# Side-chain edits at an antibody interface with a bacterial DUF2132 protein

The starting design was a 226-residue antibody Fv, modelled against the helices and loops of a bacterial DUF2132 domain-containing protein. All structures and binding effects described here were predicted by computation, and none was measured in a laboratory.

Target sequence: MPGEQPNNPLHGVTLKAMLTELVERRGWEQLASRIDIRCFRIDPSISSALKFLRRTDWARVKLERLYLADLRRRRRRDEGGSSGASSDARPLSP

Starting design: VH: QITLKESGPTLVKPTQTLTLTCTFSGFSLSTSGVGISWIRQPPGKALEWLALIFDNGGSANNPSLKSRLTVTKDTSKNQVVLTMTNMDPVDTATYYCARAYNNQGLDYWGQGTLVTVSS VL: DIQMTQSPSSLSTSVGDRVTITCRASQGIDIMLAWYQQKPGKAPKLLIYEASNLQSGVASRFSGSGSGTDFTFTISSLQPEDVATYFCQQGVTSRWTFGQGTKLEIK

Co-folded model of the target and the binder:
């Protein structure tokens, strides 16, 4: 609903940025196992996947949800390990 | 000239394993964007996609049959092999192999082979 | 899974008539839709890919259109050799799915 969500958690985050970060962190194979889209499995590239995602709302929503879930997982891990429990933490830049 | 041909048994008993070979010519599975798909069609019924294997080794199986299906390739022989375990009379169908190329659908098909599952 | 629903399931019409078959996807598939013809006793033949592109060697009386969820396949003037079952197929997800088919006959 346009104009009814001023608190959109993805405000200012481009689709390209989300996809690039997910691919860098997970790789195409793991991304494809979470989101069943053929262009993530067959000759995948940032440009081809963006073309599909821009035209396909349900796929873009799945990507956005995965991106947000990864942010929440990193925050819970960081909060649970705030006493210095993890030496390999790599903070996600929100 | 692109051709594909399915080969294997035409009669299989229930519980047995079916092995079908797709032999193709006129293209190589090492070509970027090329894959081989298996499709079946029970007599008088709709097409059902079974499996797909690509040039890069990536593959996918129909999830309703996933535990029963294995697809392997031998690029040097221009062959793809489908193995389907625990055959049942409901699996009686014509089995096709077909070429997939990028987003152009299944552009070349074999003639198909009827596999009957019966005691 | 993305389900493909064709309409009608069967059709009987006359030589020279315009034939229209529709295909609806349960989710958006952009233009990633193919149409196949299967004549009795034969393997399917690809006619149209990416919703509207005519495959090489296919007669110009065949056409396709649509995007998203609603697609149309048209035979501009039915010929006797067009007796066949016609299928749509989505190519978006790893599990490719086909429509149930439309059986076309001549009166």
């Amino acid at each position: 609903m346009p104009g009814e969500q001023p608190n959109n958690p993805l405000h200012g985050v481009t689709l390209k940025a989300m996809l690039t970060e997910l691919v860098e962190r997970r790789g195409w194979e793991q991304l494809a196992s979470r989101i069943d889209i053929r262009c993530f499995r067959i000759d995948p590239s940032i440009s081809s996947a963006l073309k599909f995602l821009r035209r396909t709302d349900w796929a873009r929503v799945k990507l956005e949800r995965l991106y947000l879930a990864d942010l929440r997982r990193r925050r819970r891990r960081d909060e649970g390990g705030s006493s210095g429990a993890s030496s390999d933490a790599r903070p996600l830049s929100p | 000239q692109i051709t594909l041909k399915e080969s294997g048994p035409t009669l299989v008993k229930p519980t047995q394993t079916l092995t079908l070979t797709c032999t193709f010519s006129g293209f190589s599975l090492s070509t970027s964007g090329v894959g081989i798909s298996w499709i079946r069609q029970p007599p008088g019924k709709a097409l059902e996609w079974l499996a797909l294997i690509f040039d890069n080794g990536g593959s996918a199986n129909n999830p309703s049959l996933k535990s029963r299906l294995t697809v392997t390739k031998d690029t040097s022989k221009n062959q793809v092999v489908l193995t389907m375990t625990n055959m049942d009379p409901v699996d009686t169908a014509t089995y096709y192999c077909a070429r997939a190329y990028n987003n152009q659908g299944l552009d070349y098909w074999g003639q198909g082979t009827l596999v009957t599952v019966s005691s | 899974d993305i389900q493909m629903t064709q309409s009608p399931s069967s059709l009987s019409t006359s030589v020279g008539d315009r034939v229209t078959i529709t295909c609806r996807a349960s989710q958006g598939i952009d233009i990633m839709l193919a149409w196949y013809q299967q004549k009795p006793g034969k393997a399917p033949k690809l006619l149209i890919y990416e919703a509207s592109n005519l495959q090489s060697g296919v007669a110009s009386r065949f056409s396709g259109s649509g995007s998203g969820t609603d697609f149309t396949f048209t035979i501009s003037s039915l010929q006797p050799e067009d007796v066949a079952t016609y299928f749509c197929q989505q190519g978006v997800t790893s599990r490719w799915t086909f429509g149930q088919g439309t059986k076309l006959e001549i009166k």

Numbering runs sequentially along each chain and follows no antibody scheme. Binder residues are marked VH or VL, and unmarked residues belong to the target.

The interface centred on the target's R38, which hydrogen-bonded with VL G91, VL V92 and VH N102 through backbone groups and lay against VL W96. Nearby, VL S94 hydrogen-bonded to D36, and VH F54 rested on I42. A second patch involved F52, R55 and W58. There, VL V92 touched both aromatic rings, VL Q27 and VL G28 engaged W58, and VL D30 formed a salt bridge with R55.

Each step was compared with the reference, the best design up to that point.

## 1. W to F at VL position 96

This edit left the Fv a far stronger predicted binder. Both rings lay against R38, so the contact changes were elsewhere: VH F54 reached R41, VH N102 reached I42 and VL T93 reached D36, while VL D30 lost its packing against R55. The smaller ring in CDR-L3 may have let neighbouring loops settle closer while still offering the arginine a flat face. The variant became the reference.

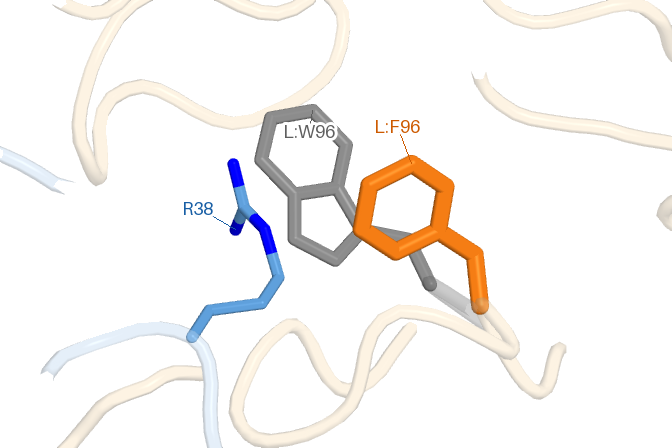
W to F at VL position 96 beside R38, with the old side chain gray, the new one orange and the target blue. The close-ups each come from a single predicted structure, whose polar contacts are dashed; some don't hold up in repeat predictions, and the text doesn't count them.

## 2. A to V at VH position 100

Valine yielded a binder predicted to grip the target about as firmly as the reference. Like alanine, it only grazed R38 from CDR-H3, so its extra methyl groups apparently found little to do. Alanine was retained.

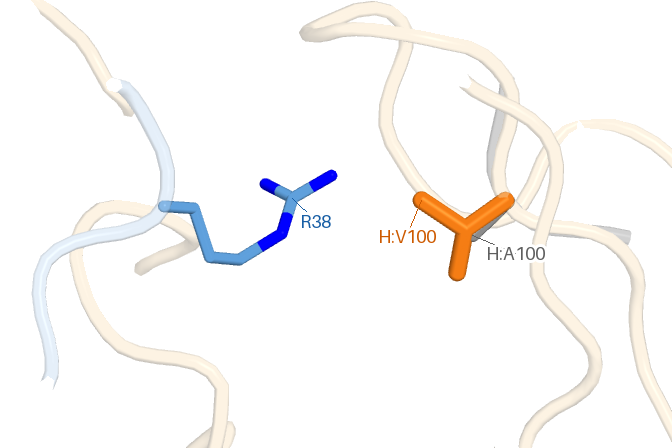
A to V at VH position 100, with target R38.

## 3. V to L at VL position 92

Set against the reference, the leucine variant was predicted to bind worse. It kept the main-chain hydrogen bond with R38 and the contacts with F52 and W58, but VH N102 lost touch with I42. A longer side chain against the aromatic patch may have shifted the Fv's seating. The edit was dropped.

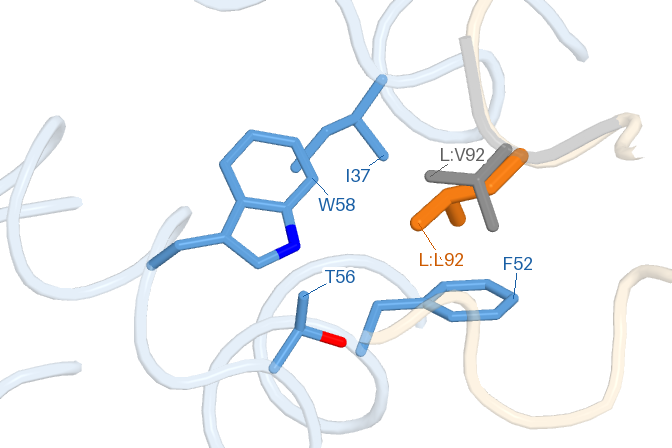
V to L at VL position 92, with target I37, F52, T56 and W58.

## 4. L to Y at VH position 52 and S to E at VL position 94

With these edits, predicted binding dropped sharply. In CDR-H2, tyrosine lay against R41, whereas leucine had only brushed R38. In CDR-L3, glutamate gained a salt bridge with R41, but gave up serine's side-chain hydrogen bond to D36 and put a negative charge beside that aspartate. VH F54 also left R41, and VH N102 left I42. Charge repulsion was a plausible cause, although neither edit was tested alone. Both were discarded.

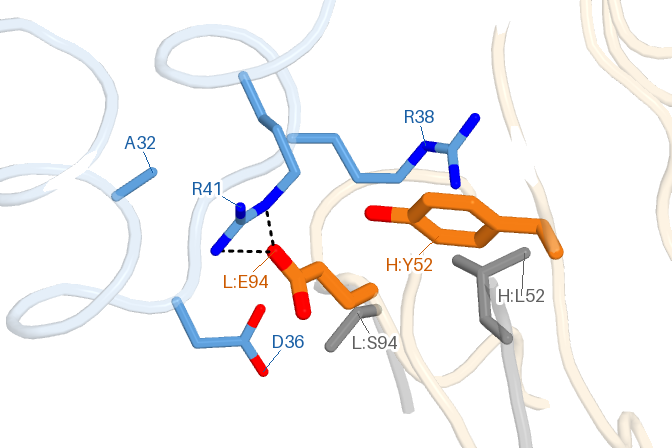
S to E at VL position 94 and L to Y at VH position 52, with target A32, D36, R38 and R41.

## 5. N to K at VH position 102

The expected effect of lysine was stronger binding. This CDR-H3 position kept its backbone hydrogen bond to R38 and its contact with I42, and added a salt bridge with D43. VL S94 also came against R38. Lysine probably suited the site because its hydrocarbon stem could lie along the isoleucine while its charged tip reached the aspartate. This design became the reference.

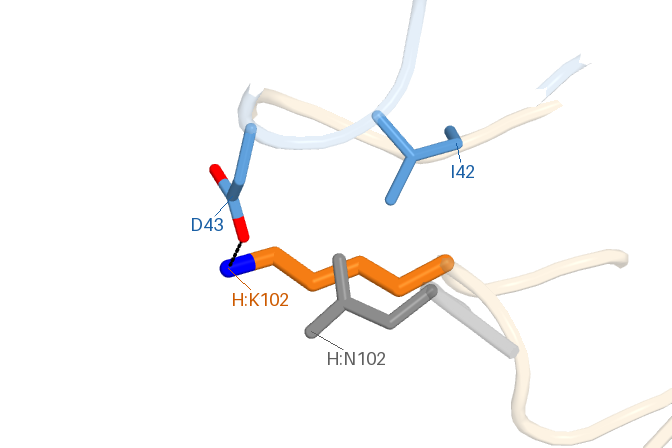
N to K at VH position 102, with target I42 and D43.

## 6. K to W at VH position 102

For the tryptophan variant, computed binding strength shrank greatly. The ring touched I42 and D43, and the backbone bond to R38 survived, but the salt bridge disappeared, as did a hydrogen bond from VH N56 to E29. Neutral bulk seemed a poor substitute for a complementary charge. Lysine stayed.

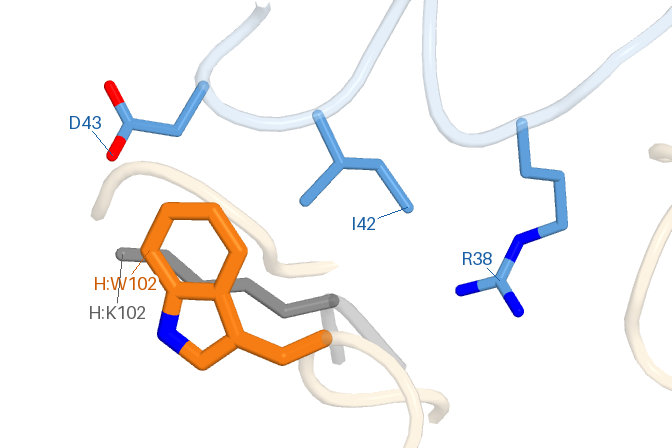
K to W at VH position 102, with target R38, I42 and D43.

## 7. Q to L at VL position 27

This edit left the Fv an about equally good binder in the prediction. Glutamine and leucine both rested on W58 from CDR-L1, suggesting that this contact cared little about polarity. The reference was unchanged.

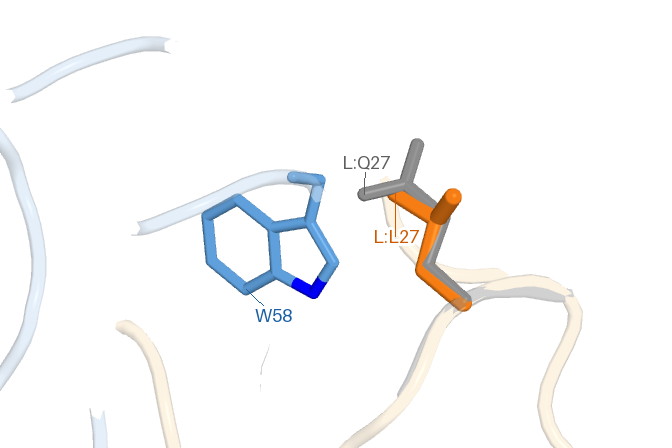
Q to L at VL position 27, with target W58.

## 8. D to F at VL position 30

Phenylalanine gave a binder modelled to hold the target about as firmly as the reference. The CDR-L1 aspartate had touched F52 and paired with R55, whereas the ring spread across K51, F52 and R55. Broader packing may have offset the lost salt bridge. Aspartate was kept.

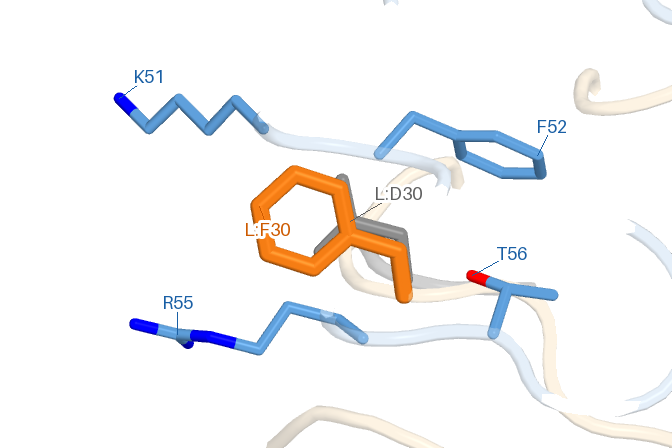
D to F at VL position 30, with target K51, F52, R55 and T56.

## 9. F to E at VL position 96

In the computed comparison with the reference, glutamate came out worse. It replaced ring packing on R38 with a salt bridge, but VL G91 lost its backbone bond to that arginine, VH K102 left I42, and VH N56 lost its bond to E29. The charge pair, even with some new packing elsewhere, apparently did not repay the disturbance. The edit was not carried forward.

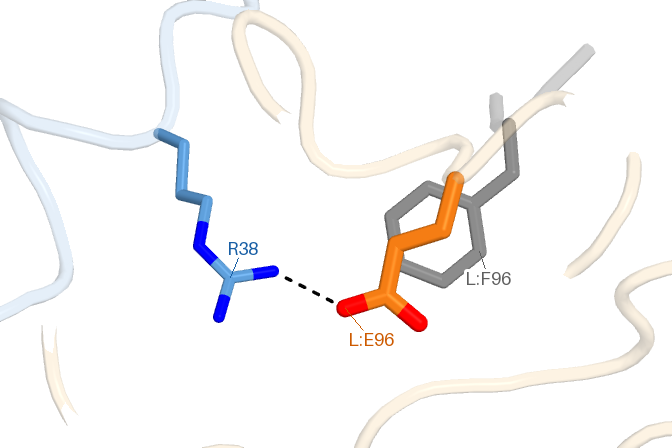
F to E at VL position 96, with target R38.

## 10. V to L at VL position 92, alongside VH K102

Given leucine in this background, predicted binding fell. The main-chain bond with R38 held, and leucine touched F52 and W58, where valine now touched only F52. However, VH N56 lost its bond to E29, and VL S94 drew away from R38. As in step 3, extra length here seemed to cost contacts elsewhere. Valine remained.

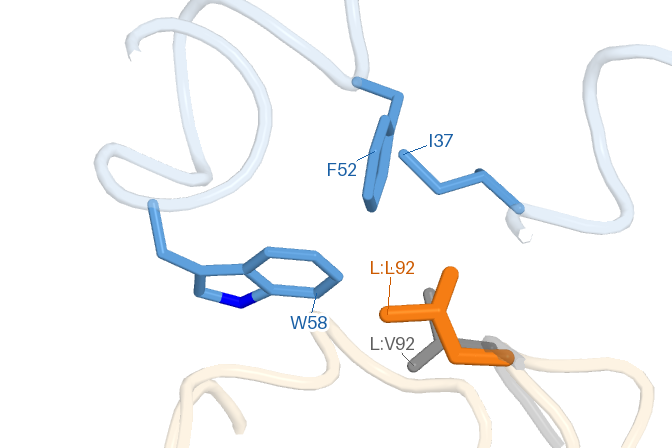
V to L at VL position 92, with target I37, F52 and W58.

## 11. F to Y at VH position 54 and T to Q at VL position 93

The predicted effect of the pair was that binding grew stronger. In CDR-H2, tyrosine preserved the ring contact with R41 and added a hydrogen bond to R38. In CDR-L3, glutamine kept threonine's contact with D36, bonded to that residue's backbone and reached W58. VL R95 also gained a backbone bond to D36, although VL S94 no longer lay against R38. The richer hydrogen bonding probably helped, but the credit could not be divided between the edits. Both entered the reference.

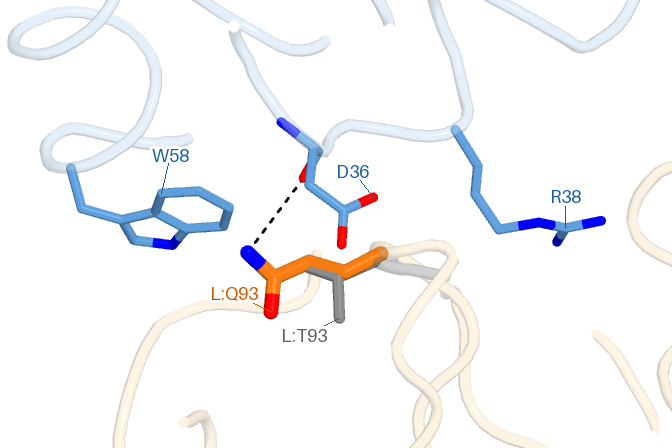
T to Q at VL position 93, with target D36, R38 and W58.

## 12. G to S at VH position 33

For the serine variant, modelled binding strength held roughly steady. Glycine in CDR-H1 had scarcely reached I42, while serine lay against it and hydrogen-bonded to D43. The contacts did not explain why no gain followed. Glycine was retained.

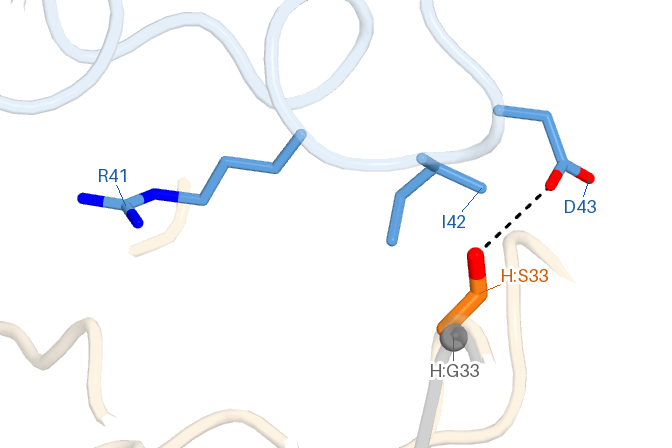
G to S at VH position 33, with target R41, I42 and D43.

## 13. Y to W at VH position 54 and Q to I at VL position 93

These edits left the Fv a far weaker predicted binder. Tryptophan touched R41 and I42, and isoleucine still met D36 and W58, but the hydrogen bonds acquired in step 11 all vanished. This suggested that packing alone could not replace those polar links, though neither edit could be blamed individually. Both were dropped.

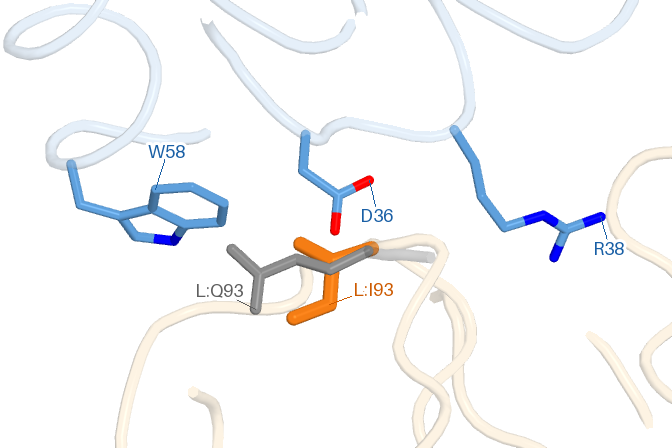
Q to I at VL position 93, with target D36, R38 and W58.

## 14. F to D at VL position 96

Aspartate yielded a binder expected to grip far less firmly than the reference. Like glutamate, it traded ring packing for a salt bridge with R38. VH Y54 and VH K102 lost their hydrogen bonds to that arginine, and VL Q93 lost its bond to D36. New contacts with R41, R55 and W58 evidently did not compensate. Both acids appeared to unsettle the network around R38, and phenylalanine stayed.

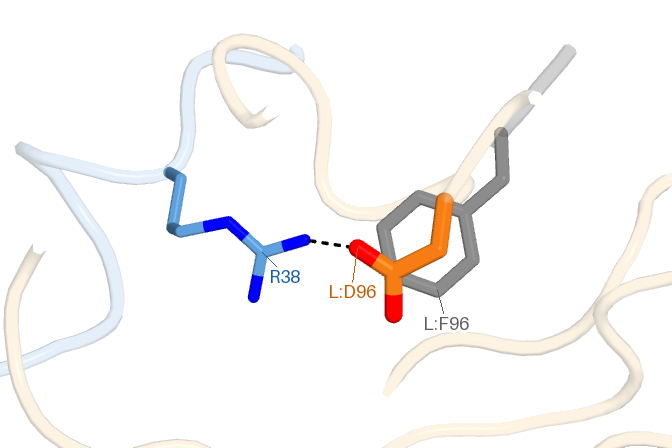
F to D at VL position 96, with target R38.

## 15. L to G at VH position 52 and S to R at VH position 59

Relative to the reference, this CDR-H2 pair was predicted to bind worse. Glycine gave up leucine's faint contact with R38, while arginine made a backbone hydrogen bond with R41, which serine had only skimmed. Hydrogen bonds appeared from VH S32 to D43 and from VL S94 to R41, but VH Y54 and VL G91 lost theirs to R38, and VH K102 left I42. Either edit might have rearranged the loops around R38. Neither was kept.

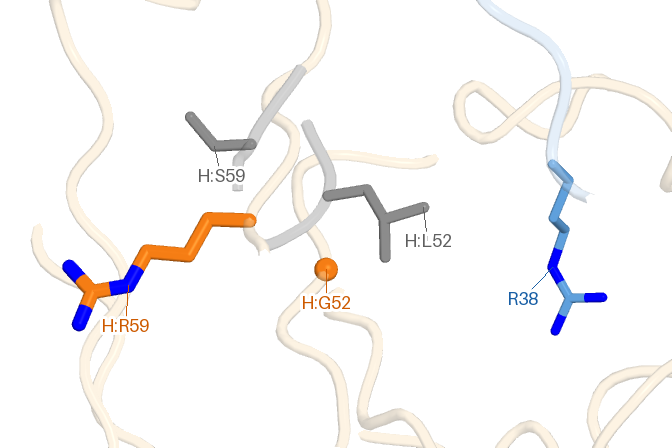
S to R at VH position 59 and L to G at VH position 52, with target R38.

## The resulting design and the target's preferences

The best design was the reference set in step 11. It carried W to F at VL position 96, N to K at VH position 102, F to Y at VH position 54 and T to Q at VL position 93. It was predicted to bind far better than the start, and its interface was modelled with confidence.

Final design: VH: QITLKESGPTLVKPTQTLTLTCTFSGFSLSTSGVGISWIRQPPGKALEWLALIYDNGGSANNPSLKSRLTVTKDTSKNQVVLTMTNMDPVDTATYYCARAYKNQGLDYWGQGTLVTVSS VL: DIQMTQSPSSLSTSVGDRVTITCRASQGIDIMLAWYQQKPGKAPKLLIYEASNLQSGVASRFSGSGSGTDFTFTISSLQPEDVATYFCQQGVQSRFTFGQGTKLEIK

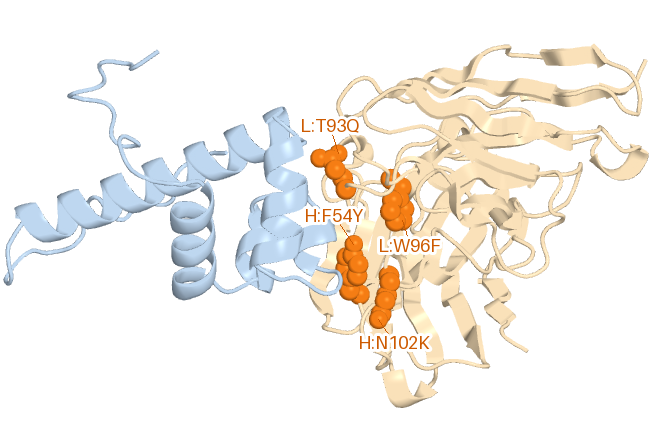
The whole final complex, with the target pale blue, the binder pale orange and the side chains that differ from the start as orange spheres.

The predictions favored surrounding R38 with a modest aromatic ring at VL position 96 and backbone hydrogen bonds involving VL G91, VL V92 and VH K102. They preferred lysine at VH position 102, spanning I42 and D43, and compact valine at VL position 92, against F52. VH Y54 and VL Q93 were favored as a pair that both packed and hydrogen-bonded, with small, neutral VL S94 also engaging D36. VL positions 27 and 30 and VH positions 33 and 100 tolerated the alternatives tried.

The predictions disfavored acids or tryptophan at VL position 96, tryptophan at VH position 102 and leucine at VL position 92. Paired edits also cautioned, less directly, against placing an acid beside D36 or trading hydrogen bonds for hydrophobic bulk. On this target, a new salt bridge went with better predicted binding only where the existing contacts around D36 and R38 stayed intact.